The target was a bacterial YgiT-type zinc finger domain-containing protein.

Target sequence: MFRCHVCGKAESREERISEVFDIDGRPVQVEQIPATVCLHCGEAVFSRDTTERVRRMVHGEAKPIKSIQMDVFAYR

Starting antibody Fv, with VH and VL each numbered sequentially: VH: QVQLQESGPGLVKPSQTLSLTCSFSGFSFSNLGVIVGWIRQPSGKGLEWLAHIKLWVANVYNPSLKSRLTISKDTSKNQVSLKITSVTAADTAVYFCAHIIYYYEAFAYWGQGTLVTVSS VL: DIQMTQSTSSLSASVGDRVTITCRASQSISNYLNWYQQKPGKAVKLLIYYANKLHSGVPSRFSGSGSGTDYTLTISSLQQEDFATYFCQQGYSSSFTFGQGTKLEIK

Structure prediction before any mutation:
Amino acid sequence: MFRCHVCGKAESREERISEVFDIDGRPVQVEQIPATVCLHCGEAVFSRDTTERVRRMVHGEAKPIKSIQMDVFAYR
Amino acid sequence: QVQLQESGPGLVKPSQTLSLTCSFSGFSFSNLGVIVGWIRQPSGKGLEWLAHIKLWVANVYNPSLKSRLTISKDTSKNQVSLKITSVTAADTAVYFCAHIIYYYEAFAYWGQGTLVTVSS
Amino acid sequence: DIQMTQSTSSLSASVGDRVTITCRASQSISNYLNWYQQKPGKAVKLLIYYANKLHSGVPSRFSGSGSGTDYTLTISSLQQEDFATYFCQQGYSSSFTFGQGTKLEIK
Repeated sequence: MFRCHVCGKAESREERISEVFDIDGRPVQVEQIPATVCLHCGEAVFSRDTTERVRRMVHGEAKPIKSIQMDVFAYR
Repeated sequence: QVQLQESGPGLVKPSQTLSLTCSFSGFSFSNLGVIVGWIRQPSGKGLEWLAHIKLWVANVYNPSLKSRLTISKDTSKNQVSLKITSVTAADTAVYFCAHIIYYYEAFAYWGQGTLVTVSS
Repeated sequence: DIQMTQSTSSLSASVGDRVTITCRASQSISNYLNWYQQKPGKAVKLLIYYANKLHSGVPSRFSGSGSGTDYTLTISSLQQEDFATYFCQQGYSSSFTFGQGTKLEIK
């Protein structure tokens, strides 16, 4: 079923990966993204459906579960 | 059958902008885990990583060159491009693009390279 | 930046020899160390990733070892096609760096 496009091995694990994306300087964190990870080479494969869902989230087409604030200081 | 191929101008004059395109197959941006990078090698010299890109994450640049580099992508064509501004003779090199493994960050498959010469 | 040093720039050997090429990082890189082979006019090939994992299609005479700051590539019985330049690269930091290369020449 799984065959890594990089190394050709079939051994994999399912993993939930969190990533911080950056859209025009605006950070968006998506947690627990499902991926298949090759046990031999470490390549991560996100399905086409998963990739499309993440695209919608990071471009503001879905509602976030929470927002956090970040203090920004200018050196004076 | 992962394959990558570089395309570039061959000859560029000093102070101009060098533009490169990497076309690839055997993987695509339908997988957000895809990472593509650029590496260069001056004649008889070592390898220097320039930049890499993946979907919707801040691009990563070699700090010594960052002010002159722009990496970009065209996801519909499975292409990645690199621009280097204000070139000098020091930018004369063979330029490679490569597929980078997500976790171990090894350059798994490389293009054959394209020579760019910066000359008056 | 993490500097990668290959102390030997050129090495002469004969077919059948056991060859060892070394690479040192300026700080610990936790086995995020990869090895490449380059021949003139050819695409660069990944040989070893994560210090000791053999990439697909690479002959078993190639092996990697090491930890921390010190890593080695070993060719157990050198073949005619192994005469090339070998580079190490760290993938520990997001600012990737390569060693300057070790050219392996026929004696």

All structures and effects on binding were computed rather than measured, reflecting how a predictive model judged each interface.

## Round 1: VH 29 and 57

VH F29L + VH V57L greatly reduced predicted binding. In CDR-H2, leucine kept valine's contact with target F21. In CDR-H1, F29 had only grazed the target, yet neighboring VH S30 and N31 lost hydrogen bonds to target T51 and A44. The ring may have supported the loop, although neither substitution was tested alone.

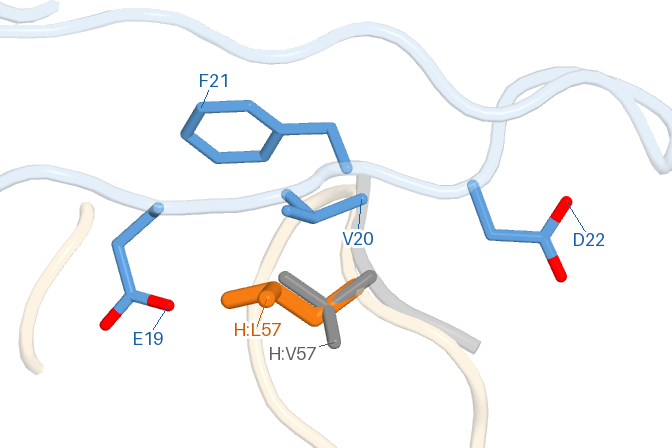
VH V57L near target F21 and D22, with the old side chain gray, the new one orange and target residues blue. In every panel, a dashed line is a polar contact in that particular model; the text follows the consensus of the predictions, so the two can differ.

## Round 2: VH 31, VL 55 and 56

VH N31M + VL H55S + VL S56L was expected to hurt binding. Methionine, lacking asparagine's amide, gave up hydrogen bonds to the target backbone at A44 and F46 and lay against S47 and R48. VL S55 lost a marginal contact with target V6, while VL L56 touched target V6 and C7 without serine's hydrogen bond.

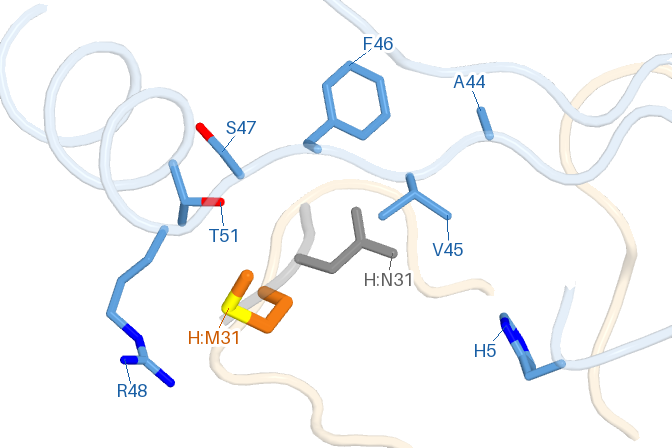
VH N31M beside target A44, F46, S47 and R48.

## Round 3: VH 27, 56 and 103

VH F27V + VH W56S + VH Y103M was predicted to destabilize the complex severely. VH W56 had lain against target F21, I23 and the helix spanning T51 to H59, and VH Y103 had hydrogen-bonded to target E15 and G42. VH F27 had merely brushed target H5. Without these aromatics, the binder could not be placed reliably.

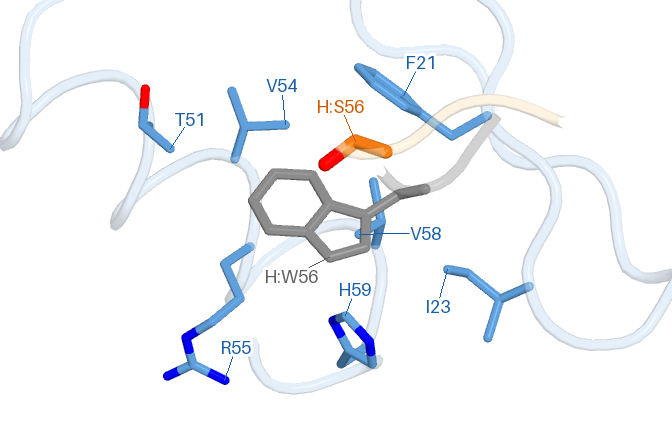
VH W56S, overlaid on the earlier pose, near target F21, V54, R55 and V58.

## Round 4: VH 108

The predicted effect of VH A108F was strongly negative. This CDR-H3 alanine had just reached target V6, and the variant had no dependable binding geometry. There may have been too little room for a ring.

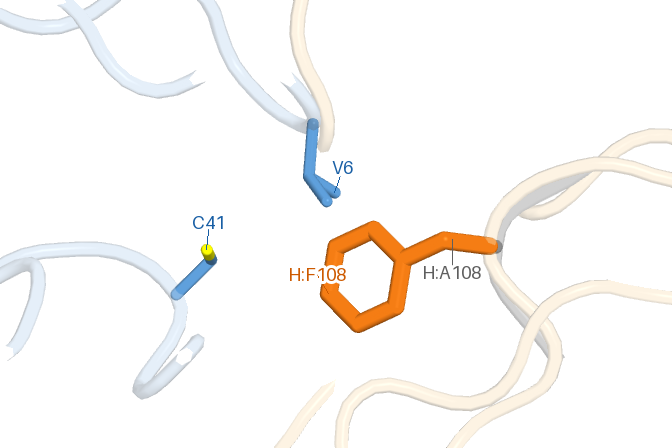
VH A108F, overlaid on the earlier pose, near target V6 and C41.

## Round 5: VH 54 and 57, VL 53

VH K54R + VH V57H + VL K53G improved predicted binding and became the template. Arginine preserved the salt bridge to target E19. Histidine stayed against target F21 while adding hydrogen bonds to E19 and the V20 backbone, which valine's side chain could not make. VL G53 dropped a faint contact with target H40. The added bonds plausibly helped, but no substitution was isolated.

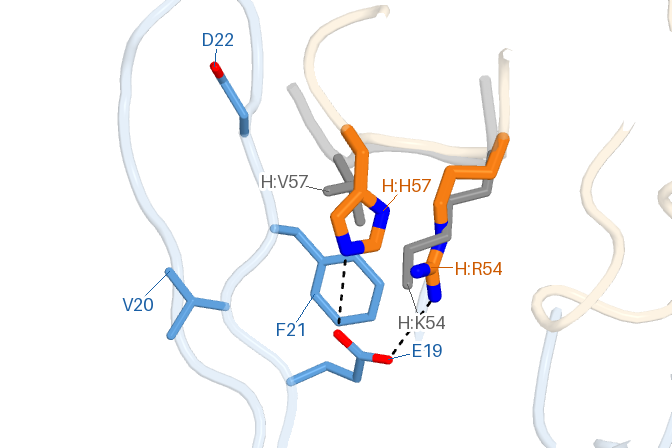
VH V57H + VH K54R beside target E19, V20 and F21.

## Round 6: VH 104, VL 49

VH Y104F + VL Y49F was predicted to stabilize the complex and was carried forward. Both rings kept their target partners: C41 and G42 for VH F104, H40 and C41 for framework VL F49. The hydrogen bond from VL Y49 to target H40 disappeared, while the VL L54 backbone gained one to that residue. Both hydroxyls thus seemed dispensable.

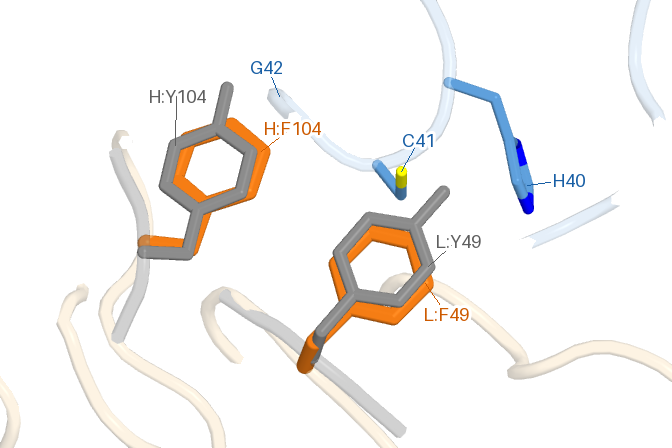
VH Y104F + VL Y49F with target H40, C41 and G42.

## Round 7: VH 31

With VH N31H, predicted binding fell. Histidine retained the hydrogen bond to the target F46 backbone but not that to A44, and VH S30 lost its contacts with target R48 and T51. Together with round 2, this suggested that asparagine's compact amide best matched this stretch of backbone.

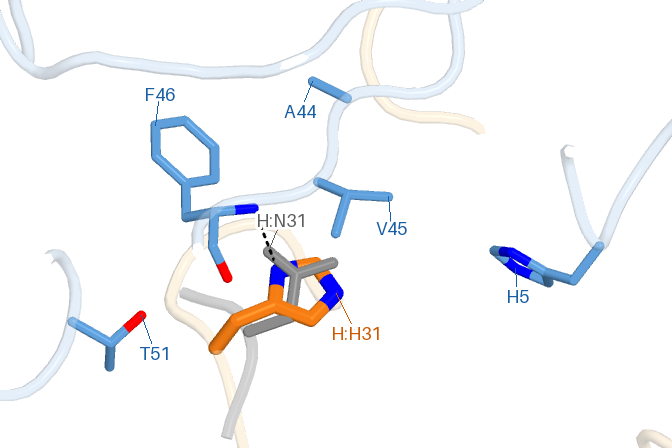
VH N31H near target A44, V45 and F46.

## Round 8: VH 33 and 103, VL 56

VH G33D + VH Y103R + VL S56I had a negative predicted effect. VH D33 and VL I56 gained hydrogen bonds to the target backbone at F46 and V6, respectively. Arginine, however, abandoned tyrosine's contacts with target E15, I17 and V37 for E43 and A44, and VH N31 lost its bond to target A44. The losses apparently outweighed the gains.

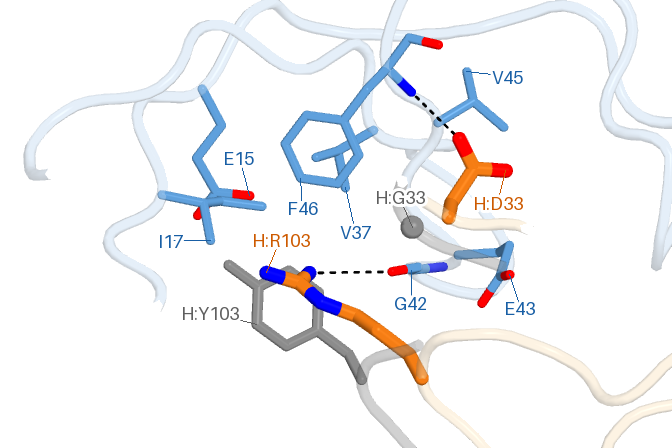
VH Y103R + VH G33D with target E15, V37, E43 and F46.

## Round 9: VH 33 and 104

VH G33P + VH F104H was expected to hurt binding badly. No trustworthy arrangement emerged, so the new contacts were unknown. Proline may have distorted CDR-H1 near target A44 and F46, or the more polar histidine may have suited target C41 and G42 poorly.

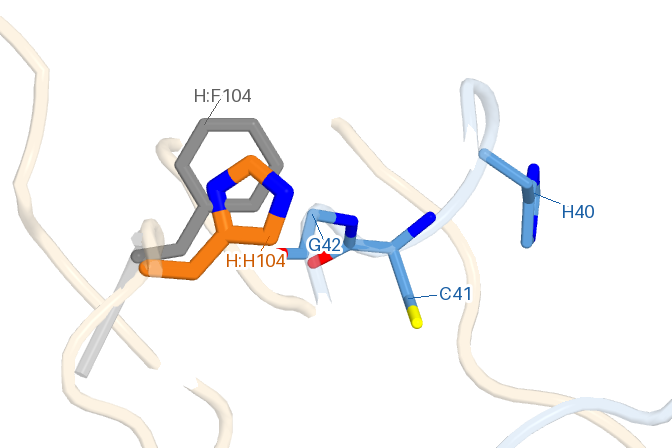
VH F104H, overlaid on the earlier pose, near target H40, C41 and G42.

## Round 10: VH 33, 56 and 57

VH G33Y + VH W56L + VH H57I sharply reduced predicted binding. It removed tryptophan's broad contact with the target helix and histidine's hydrogen bond to target E19, while adding bulk near target F46. The binder's placement became uncertain, and any of these changes could have been responsible.

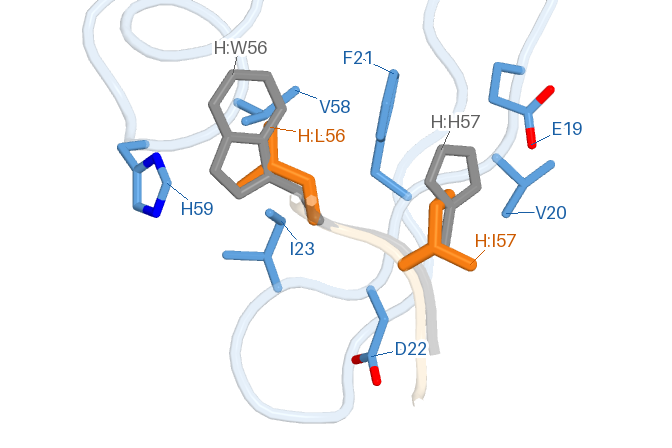
VH W56L + VH H57I near target E19, F21, V58 and H59.

## Round 11: VL 53

VL G53R left predicted binding essentially unchanged. Arginine reached from CDR-L2 to hydrogen-bond with the target H40 backbone, where glycine had made no lasting contact. The cost of ordering a flexible side chain may have offset that bond, and the template kept glycine.

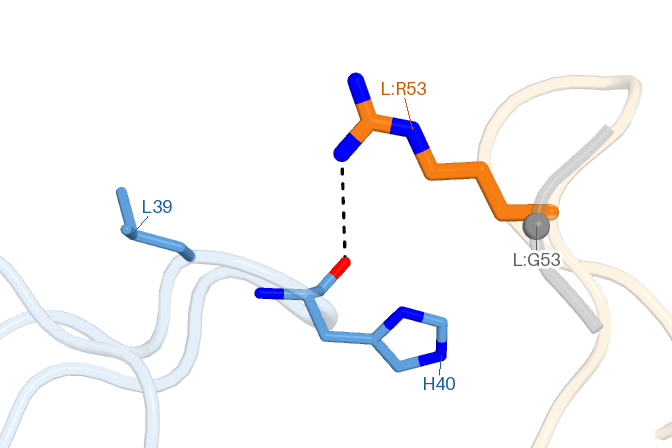
VL G53R beside target L39 and H40.

## Round 12: VH 32, VL 56

The predicted effect of VH L32V + VL S56F was strongly negative. VH L32 had nestled among target F21, F46, T51 and V54, and the shorter valine no longer reached V54. VL F56, like serine, contacted target C7. Poorer filling of the hydrophobic patch was a plausible cause, though not separately tested.

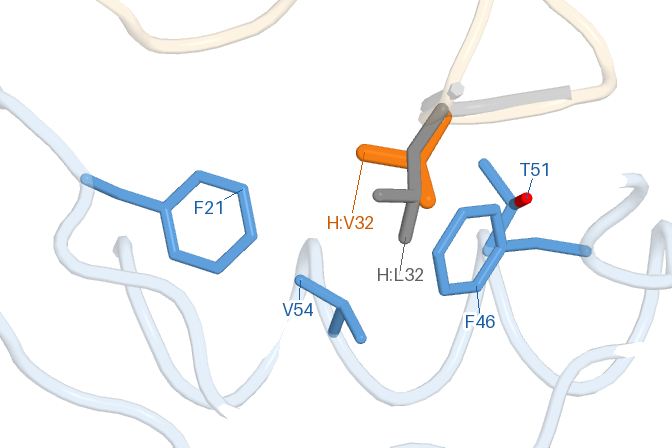
VH L32V among target F21, F46, T51 and V54.

## Round 13: VH 55, VL 55

VH L55V + VL H55W was predicted to destabilize the complex. Tryptophan extended histidine's contact with target V6 to C7 and C41, while VH V55 skimmed target F21 instead of T51. Elsewhere, VH V2 and S30 lost contact with target H5 and R48, respectively, perhaps because the binder shifted to accommodate the changes.

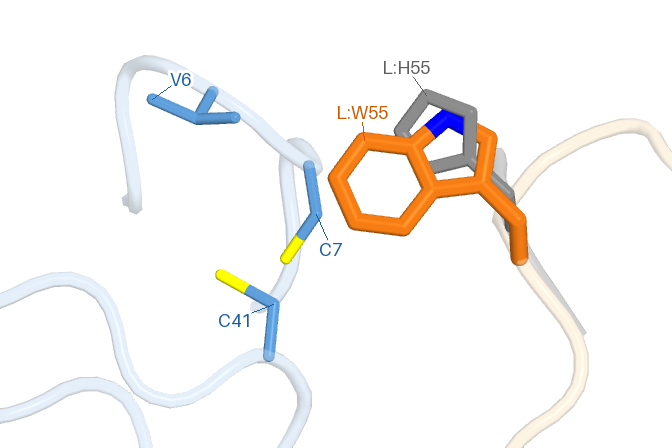
VL H55W with target V6, C7 and C41.

## Round 14: VH 105

VH E105K was expected to help binding and entered the template. Neither residue at this CDR-H3 position consistently touched the target, and VH Y103 even lost contact with target I17, so contacts did not explain the gain. Reversing the charge might have favored approach to the target's acidic residues.

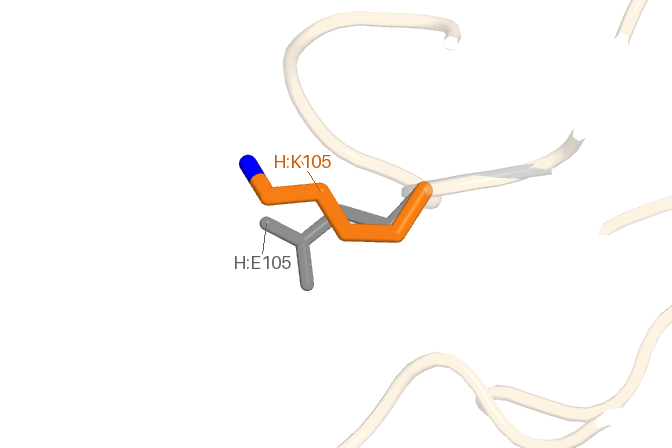
VH E105K, with no target residue close enough to be drawn.

## Round 15: VH 32

Predicted binding dropped steeply with VH L32K. The variant could not be positioned with confidence. Leucine had occupied the hydrophobic patch around target F21, F46 and V54, where burying a charge would probably have been costly.

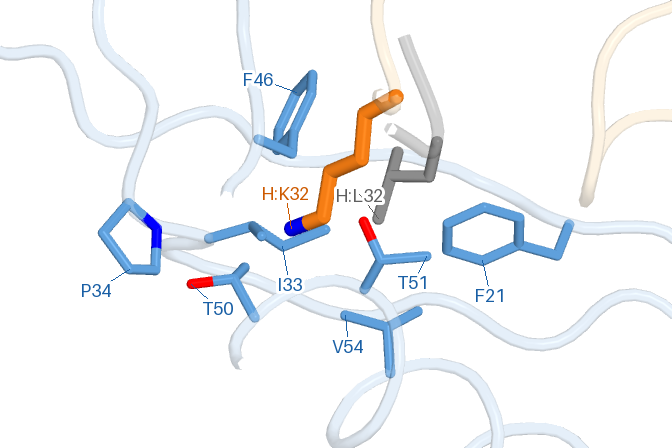
VH L32K, overlaid on the earlier pose, near target F21, F46, T51 and V54.

## Round 16: VL 49

VL F49S made little difference to predicted binding and was not kept. Serine lost the ring's contacts with target H40 and C41, and VL H55 lost its contact with target V6. These interactions apparently contributed little.

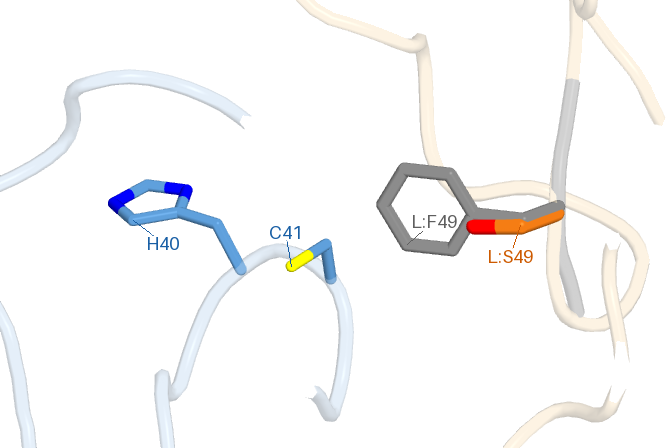
VL F49S near target H40 and C41.

## The resulting design

The best design was the round 14 template, with predicted binding greatly improved over the start and a confidently modelled interface. It carried VH K54R + V57H + Y104F + E105K and VL Y49F + K53G.

Final sequence: VH: QVQLQESGPGLVKPSQTLSLTCSFSGFSFSNLGVIVGWIRQPSGKGLEWLAHIRLWHANVYNPSLKSRLTISKDTSKNQVSLKITSVTAADTAVYFCAHIIYYFKAFAYWGQGTLVTVSS VL: DIQMTQSTSSLSASVGDRVTITCRASQSISNYLNWYQQKPGKAVKLLIFYANGLHSGVPSRFSGSGSGTDYTLTISSLQQEDFATYFCQQGYSSSFTFGQGTKLEIK

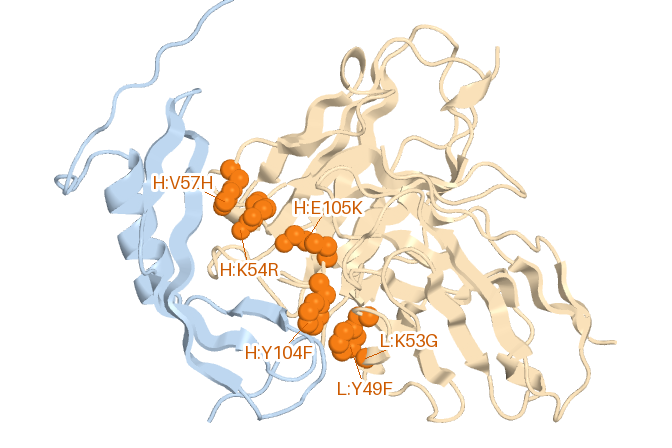
The whole final complex, with the target pale blue, the binder pale orange and side chains that differ from the start as orange spheres.

## What the predictions favored

The predictions favored an interface carried mainly by VH. Against the hydrophobic surface formed by target F21, F46 and the helix, they preferred leucine at VH 32 and apparently tryptophan at VH 56, although the latter was only replaced alongside other substitutions. The target backbone at A44 and F46 suited the small amide of VH N31, and target E19 paired well with positive VH R54 beside polar VH H57.

In CDR-H3, the favored design kept aromatic VH Y102, Y103 and F104 along target C41 to A44, with the tyrosines hydrogen-bonding to target E19 and E15, and had lysine rather than glutamate at VH 105. VL 49 and 53 were tolerant.

The predictions argued against lysine at VH 32, larger residues at VH 31, a bulky ring at VH 108, and combinations that replaced VH G33, W56 or Y103. Extra contacts at the edge did not compensate when others were disturbed.